Antibody substitutions against a 4Fe-4S binding protein

The surface covered by this antibody Fv is made of short helical stretches and neighbouring loops, where valines, prolines and a tryptophan lie beside acidic glutamates. It belongs to a 4Fe-4S binding protein from the Terrabacteria group, possibly a single domain of it. All structures here are models, and all binding effects are computed from them rather than measured.

Target: MSASISDACITCGACVWECPNGAIVPGDPRPVVTAGRCTECYGFFGESQCVVVCPANAIDIALEPVEELAHRFSGLYPGRAPQDTWIWRRTAPAEPG

Starting antibody: VH: QVQLVQSGAEVKKPGSSVKVSCKASGGSLSFDVISWVRQAPGQGLEWMGWIIPLKGRTNYAQKFQGRVIITADESSNTAYMELNSLKSEDTAVYYCAKIAFSPYDGDDYVGDFALDIWGQGTMVTVSS VL: DIVLTQTPLSLPVSLGDQASISCRSSQSLLYGNYPALLHWYLQKPGQSPKLLIYKVSNRASGVPDRFSGSGSGTDFTLKISRVEAEDLGVYFCSQTQRRFRTTFGAGTKLELK

Folding the sequences together gives this model.
Amino acid sequence: MSASISDACITCGACVWECPNGAIVPGDPRPVVTAGRCTECYGFFGESQCVVVCPANAIDIALEPVEELAHRFSGLYPGRAPQDTWIWRRTAPAEPG
Amino acid sequence: QVQLVQSGAEVKKPGSSVKVSCKASGGSLSFDVISWVRQAPGQGLEWMGWIIPLKGRTNYAQKFQGRVIITADESSNTAYMELNSLKSEDTAVYYCAKIAFSPYDGDDYVGDFALDIWGQGTMVTVSS
Amino acid sequence: DIVLTQTPLSLPVSLGDQASISCRSSQSLLYGNYPALLHWYLQKPGQSPKLLIYKVSNRASGVPDRFSGSGSGTDFTLKISRVEAEDLGVYFCSQTQRRFRTTFGAGTKLELK
Repeated sequence: MSASISDACITCGACVWECPNGAIVPGDPRPVVTAGRCTECYGFFGESQCVVVCPANAIDIALEPVEELAHRFSGLYPGRAPQDTWIWRRTAPAEPG
Repeated sequence: QVQLVQSGAEVKKPGSSVKVSCKASGGSLSFDVISWVRQAPGQGLEWMGWIIPLKGRTNYAQKFQGRVIITADESSNTAYMELNSLKSEDTAVYYCAKIAFSPYDGDDYVGDFALDIWGQGTMVTVSS
Repeated sequence: DIVLTQTPLSLPVSLGDQASISCRSSQSLLYGNYPALLHWYLQKPGQSPKLLIYKVSNRASGVPDRFSGSGSGTDFTLKISRVEAEDLGVYFCSQTQRRFRTTFGAGTKLELK
């Protein structure tokens, strides 16, 4: 579980459109995160874009281990070099408790 | 339902700054994204940037990066746009506008993100 | 950095004419299964722009059915089936891309001959 969407969500769909992995799909009552596709933006951006664009502040990041996210990225995009890995997770939420 | 009312016209000298306000009524800015768009006399529309008032997050058009500061004060339900180091080319009407967030439905799941509610505009004239 | 090119820049008409305005995008706005976020605004003299058409073909509230939008990819069109006096003004196309970044076409002035 890489990201979760709370009941503060206003169902605007911004996060669905922003996700570089196609990991967020529309749902009822709110969008659903496909955990097998979410890398917490590892390999794309320094911070999770769904969080950046959410106007209701409804999205929390689970902070999975970087090894798991890097492995997932490689599986989703064979042969593709991840980008921005040197700044990734500097903006990530506090580690899971 | 939401209305955006902007501050009055301003006359400024080159090199100075201007700060335009955009007050929402008939609703809260808490779940909005507020964009700023300008229009020089007889010219088209030019997007400057936006703010998400709930979190203070901004995004600026490249042309204005370093000169524009967009802020919001949730307690007064007001957004602000400040443009620094004014030049004569900055003479324009400055609009605030709200990004539309429509709930998605079924498989047609992306909102329109159009600018559906506009303020009345604020004329800023930069002359010596 | 997506550039929208509108043609014509000026469109003289008589009342009752059909009008057609083109908007061409520098990049394809086809984006998976998502509708193109291409919008049209009308700005009447002395007024703020007003949303007319959103997501290519959807009329905003209160917009008469004589307005229609169409297109895909890079080529989009706004049509007015029978021009009325209240339709005169400047029409802008606009696109919204990721992170709500927005660009506008230069505008088309619909005016009487």

H: and L: mark the antibody's heavy and light chains, and unprefixed residues are the target's. Numbering is sequential along each chain. Each round modifies the reference, the best design so far, and is compared with it.

1. If H:F101W + L:Y31V went into the antibody, would the complex be more or less stable? Prediction: less stable. In the reference, H:F101 in CDR-H3 lies against I10, C12 and P55, and L:Y31 in CDR-L1 meets W17. One ring grows and the other disappears, but the variant cannot be placed reliably, so its contacts are unknown. Both substitutions are dropped.

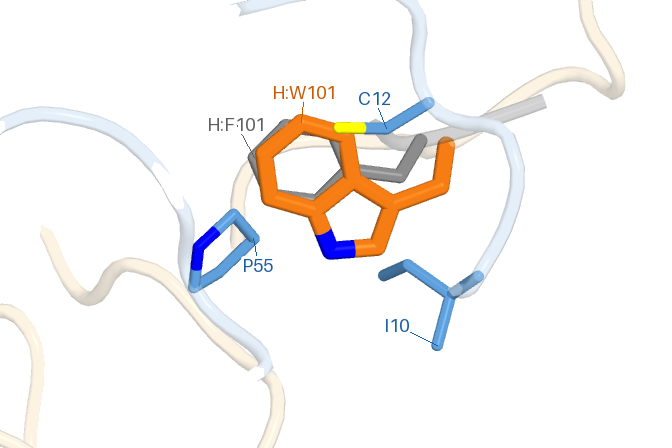
H:F101W near I10, C12 and P55, with the old side chain gray, the new one orange and target residues blue. Each close-up shows one of several predicted models, with close polar atoms joined by dashes; the description keeps to bonds found in a majority of the models.

2. Does the H:L54I + L:Y34G variant hold the target more tightly? Prediction: seemingly not; its grip loosens. In CDR-H2, H:I54 touches N57 where leucine touched A56. Glycine gives up the contacts of L:Y34 with V16 and W17, and H:F31 loses I10. Lost nonpolar contact is a plausible cause, though neither substitution is isolated. The reference stands.

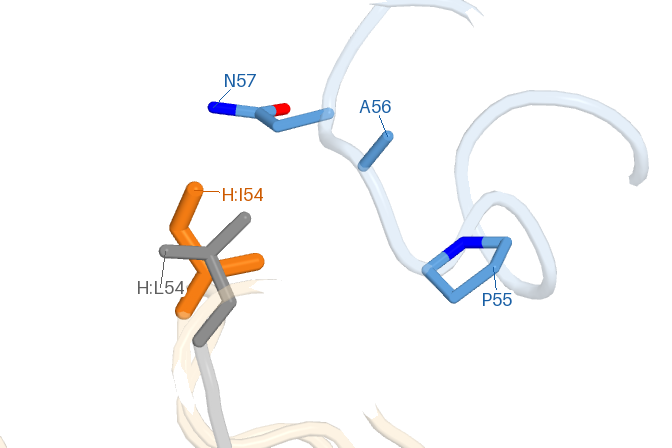
H:L54I beside P55, A56 and N57.

3. How would you characterise the effect of H:F113V on binding? Prediction: strongly unfavourable. H:F113 in CDR-H3 rests on A14 and W17, whereas the valine variant yields no trustworthy arrangement. A short side chain that branches next to the backbone may suit this loop poorly. Phenylalanine stays.

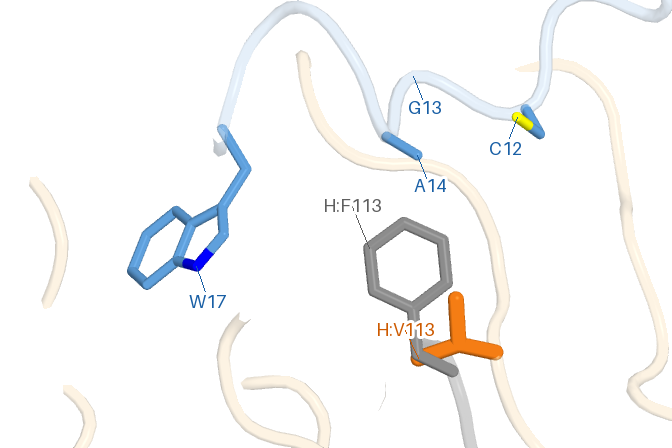
H:F113V with C12, G13, A14 and W17.

4. Would L:Y31I + L:Q97L make the complex more or less stable? Prediction: less stable. L:I31 still meets W17, and L:L97 in CDR-L3 only grazes W17 and E18, much as glutamine grazed W17. L:R98 gains a hydrogen bond to the E18 backbone, but H:F31 loses I10 and H:Y109 loses V16. Isoleucine may cover tryptophan less well than a flat ring does. Neither substitution is kept.

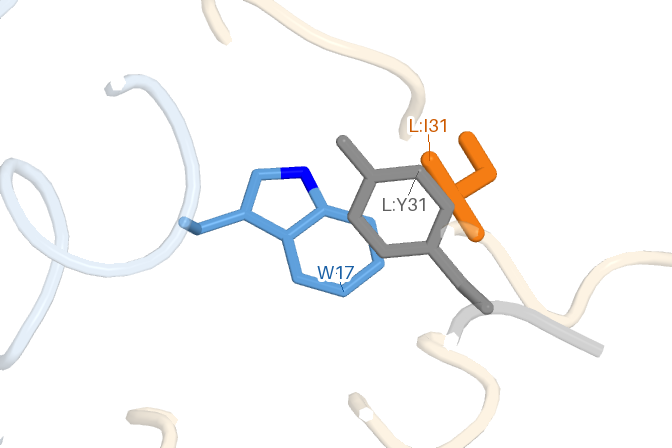
L:Y31I next to W17.

5. Does the L:F100Y variant grip the target more tightly? Prediction: seemingly yes. This CDR-L3 ring keeps its contacts with A14 and V53, and tyrosine adds a hydrogen bond to the V53 backbone. The added hydroxyl probably explains the gain, supplying a polar link while preserving the nonpolar fit, even though H:Y109 loses V16. L:F100Y enters the reference.

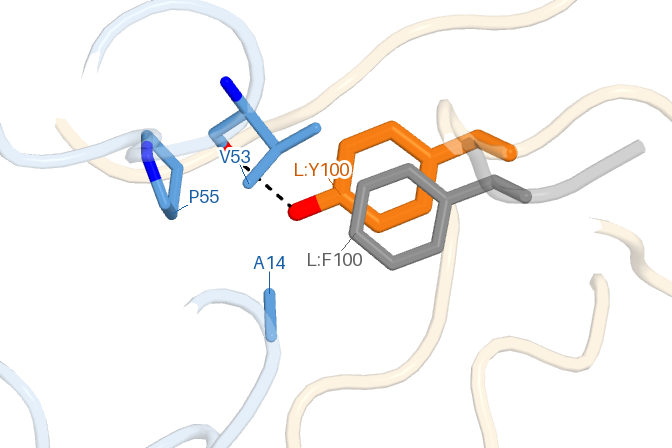
L:F100Y with A14, V53 and P55.

6. What effect does H:F113L + L:Q97G have on binding? Prediction: roughly neutral. Leucine makes no lasting contact where phenylalanine met A14 and W17, L:G97 stays at the fringe of W17 and E18, and L:R99 gains a hydrogen bond to Q49. Either leucine suits the loop better than valine did, or the second substitution compensates. The reference is unchanged.

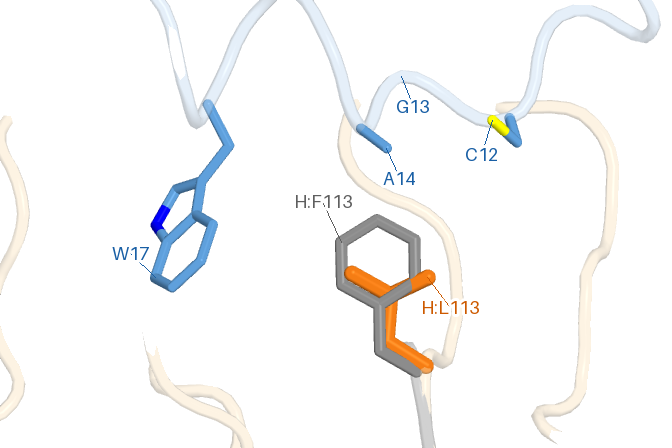
H:F113L with C12, G13, A14 and W17.

7. With L:R99L in the antibody, would the complex be more or less stable? Prediction: more stable. The backbone of this CDR-L3 residue keeps its hydrogen bond to E18, while arginine's contact with V53 goes. The contacts do not explain the gain; perhaps a compact, uncharged side chain is easier to accommodate near the target's valines. L:R99L is carried forward.

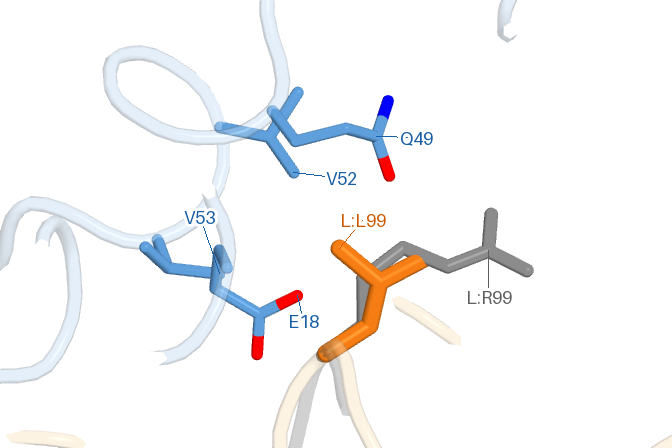
L:R99L among E18, Q49, V52 and V53.

8. Does the L:R98P variant hold on more tightly? Prediction: seemingly not; the hold weakens. In the reference, L:R98 hydrogen-bonds to the W17 backbone and lies along W17 and E18. Proline retains only the nonpolar contact with W17. It has no hydrogen-bond donor and constrains the loop, either of which could matter. Arginine stays.

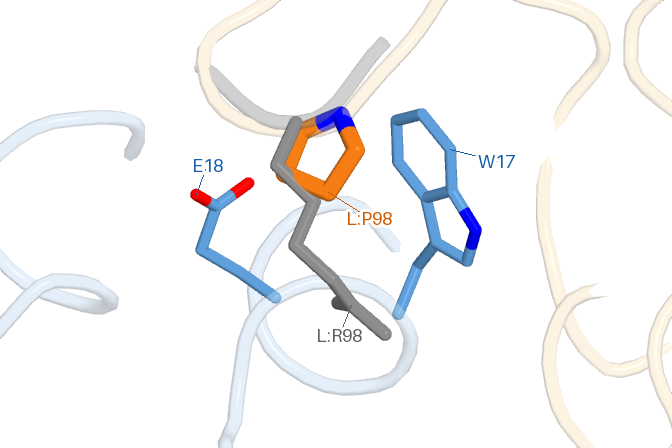
L:R98P beside W17 and E18.

9. How would you describe the effect of H:I52V + L:Y34V on binding? Prediction: unfavourable. Both side chains shrink and reach less far: H:V52 keeps P55 but loses V53, and L:V34 keeps W17 but loses V16. A new contact between H:V33 and P55 apparently cannot make up for the thinner coverage. Both substitutions are discarded.

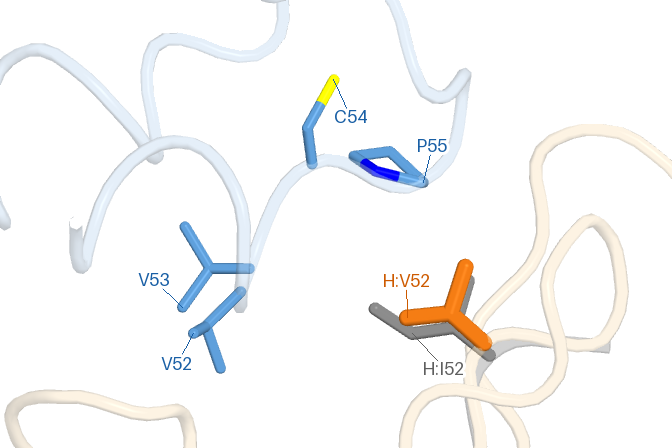
H:I52V with V52, V53, C54 and P55.

10. If the antibody carried H:L54H + H:K55D, would the complex be more or less stable? Prediction: much less stable. In the reference, H:L54 touches A56 and H:K55 hydrogen-bonds to the backbone of V51 and C54. Aspartate cannot donate to backbone carbonyls as lysine can, making it a likely culprit. However, the variant's placement is uncertain and histidine may contribute. The reference stands.

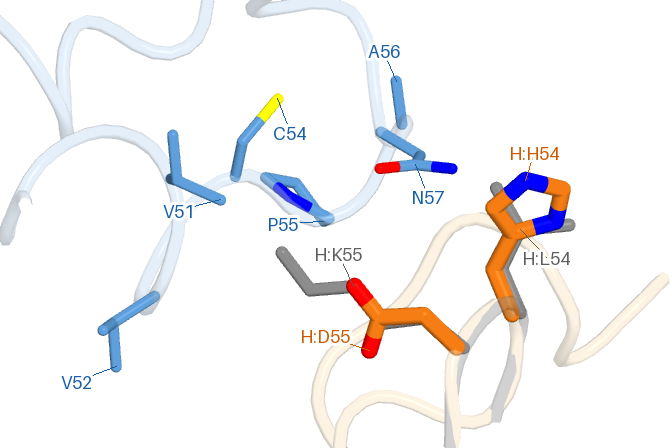
H:L54H + H:K55D laid onto the earlier design's pose, near V51, C54, A56 and N57.

11. Does the H:Y104R variant cling to the target more tightly? Prediction: seemingly not; its grip stays similar. H:Y104 in CDR-H3 touches T11, G13, P26 and P31 and hydrogen-bonds to the backbone of T11 and G27. Arginine holds none of these steadily, while H:Y109 picks up P31 and L:Y34 loses V16. The contacts do not explain why so much can go at so little cost. Tyrosine is retained.

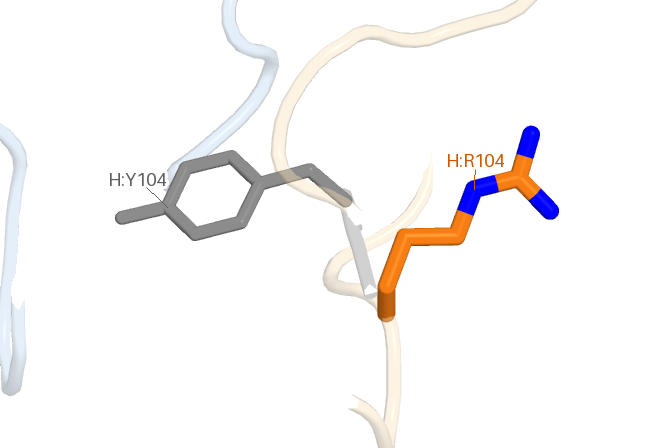
H:Y104R, with the old binder laid onto the new pose and no target residue close enough to draw.

12. How does L:L99H affect binding? Prediction: unfavourably. Histidine keeps the backbone link to E18 and both touches and hydrogen-bonds to Q49, while L:R98 gains a bond to the E18 backbone. The added contacts do not account for a loss, though a rigid polar ring may fit here less comfortably than leucine. Leucine stays.

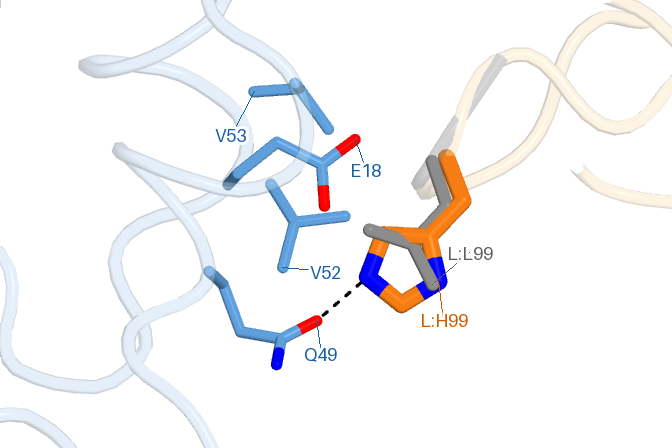
L:L99H among E18, Q49, V52 and V53.

13. Would H:Y109E leave the complex more or less stable? Prediction: about equally stable. Glutamate touches P26 as tyrosine did, and L:R98 gains a hydrogen bond to the E18 backbone. This CDR-H3 position seems not to need a ring and to tolerate a negative charge. The substitution is not adopted.

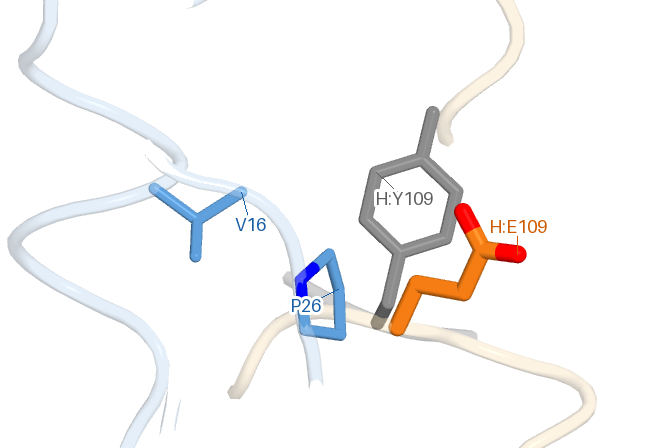
H:Y109E near V16 and P26.

14. Does the L:L99F variant hold the target more firmly? Prediction: seemingly not; its grip loosens sharply. The backbone bond to E18 persists, phenylalanine reaches Q49, and L:R98 again bonds to the E18 backbone. No lost contact explains the drop. Taken with histidine, the result suggests that rings fit badly here, the larger one more so. The reference keeps leucine.

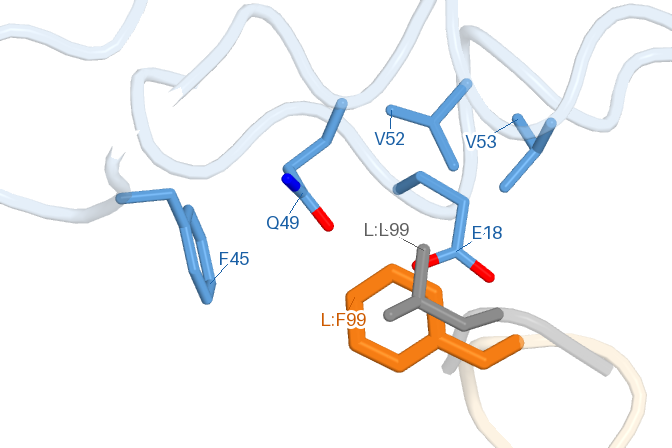
L:L99F among E18, F45, Q49, V52 and V53.

15. How would you characterise the effect of L:R98L on binding? Prediction: unfavourable. Leucine lies against W17 and E18 as arginine does, but the hydrogen bond to the W17 backbone disappears. Proline lost it too, which points to that bond, and perhaps the positive charge beside E18, as arginine's contribution. L:R98 remains.

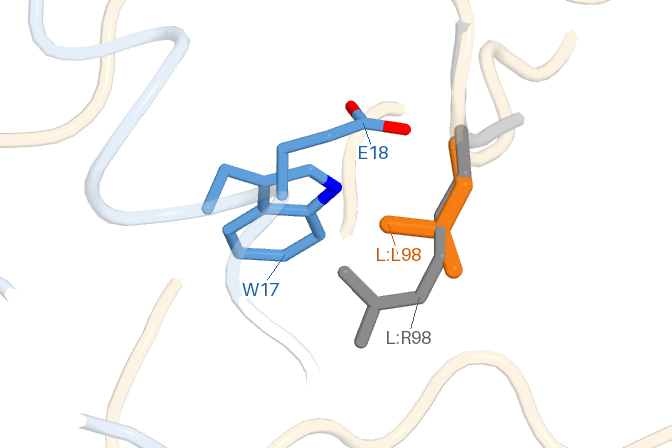
L:R98L beside W17 and E18.

16. If H:L54N + L:Q97G went in, would the complex be more or less stable? Prediction: more stable. Leucine's contact with A56 gives way to an asparagine that merely skims P55, A56 and N57. L:G97, like glutamine, only brushes W17 and E18, and L:L99 gains contact with Q49. Asparagine and glycine both tolerate unusual backbone angles and may ease their loops, but neither can be credited alone. Both join the reference.

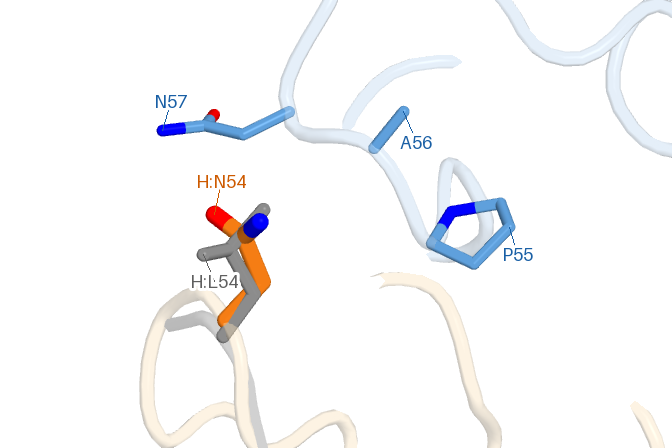
H:L54N beside P55, A56 and N57.

17. Does the H:F101L + L:T96I variant hold on more tightly? Prediction: seemingly not; its grip is much the same. Leucine covers C12 and P55 as phenylalanine does, and L:I96, like threonine, hardly reaches W17. L:R98 loses its nonpolar contact with W17 but bonds to the E18 backbone, and L:L99 gains contact with E18. These exchanges appear to balance, and the reference stands.

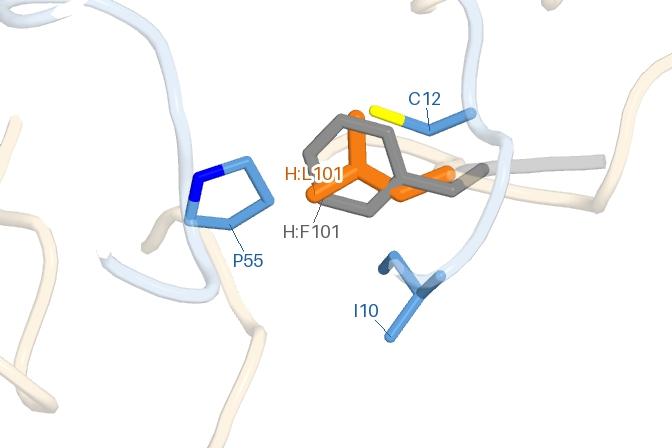
H:F101L near I10, C12 and P55.

The best design overall is the round 16 variant, carrying H:L54N + L:Q97G + L:R99L + L:F100Y. Its interface is modelled with confidence, and it is predicted to bind far better than the starting antibody.

Final antibody: VH: QVQLVQSGAEVKKPGSSVKVSCKASGGSLSFDVISWVRQAPGQGLEWMGWIIPNKGRTNYAQKFQGRVIITADESSNTAYMELNSLKSEDTAVYYCAKIAFSPYDGDDYVGDFALDIWGQGTMVTVSS VL: DIVLTQTPLSLPVSLGDQASISCRSSQSLLYGNYPALLHWYLQKPGQSPKLLIYKVSNRASGVPDRFSGSGSGTDFTLKISRVEAEDLGVYFCSQTGRLYRTTFGAGTKLELK

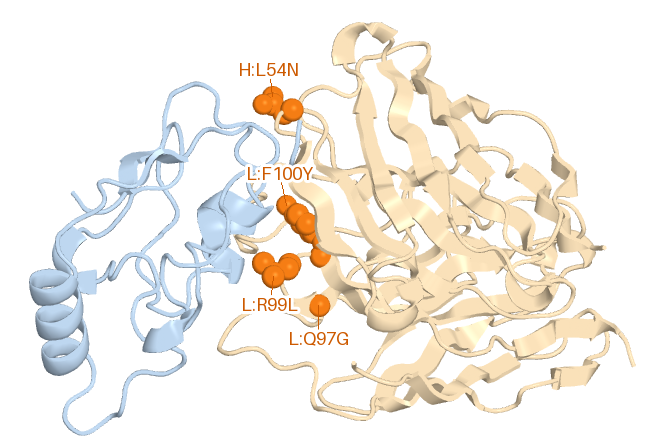
The whole final complex, with the target pale blue, the antibody pale orange and side chains that differ from the start as orange spheres.

The predictions favour a binder that covers this target's nonpolar patches and hydrogen-bonds to its exposed backbone. Around W17, they favour keeping L:Y31 and L:Y34 alongside L:L37 and H:V110, although the tyrosines were only replaced in paired substitutions. The clearest preferences lie in CDR-L3: arginine at L:98 to bond to the W17 backbone, leucine at L:99 beside Q49 and V52, and tyrosine at L:100 to cover A14 and bond to V53.

On the heavy chain, the favoured design has nonpolar H:I52 and H:F101 against P55, H:F113 against A14, and H:K55 bonding to the backbone of V51 and C54. The salt bridge from H:R57 to E47 and the backbone bond from H:G111 to C12 are present at both start and finish but go untested. Asparagine at H:54 and glycine at L:97 are favoured as a pair, while H:104 and H:109 appear tolerant.

The predictions argue against rings at L:99, proline or leucine at L:98, valine at H:113, and the combination of histidine at H:54 with aspartate at H:55. They also caution against judging by contacts alone, since added contacts can accompany weaker predicted binding.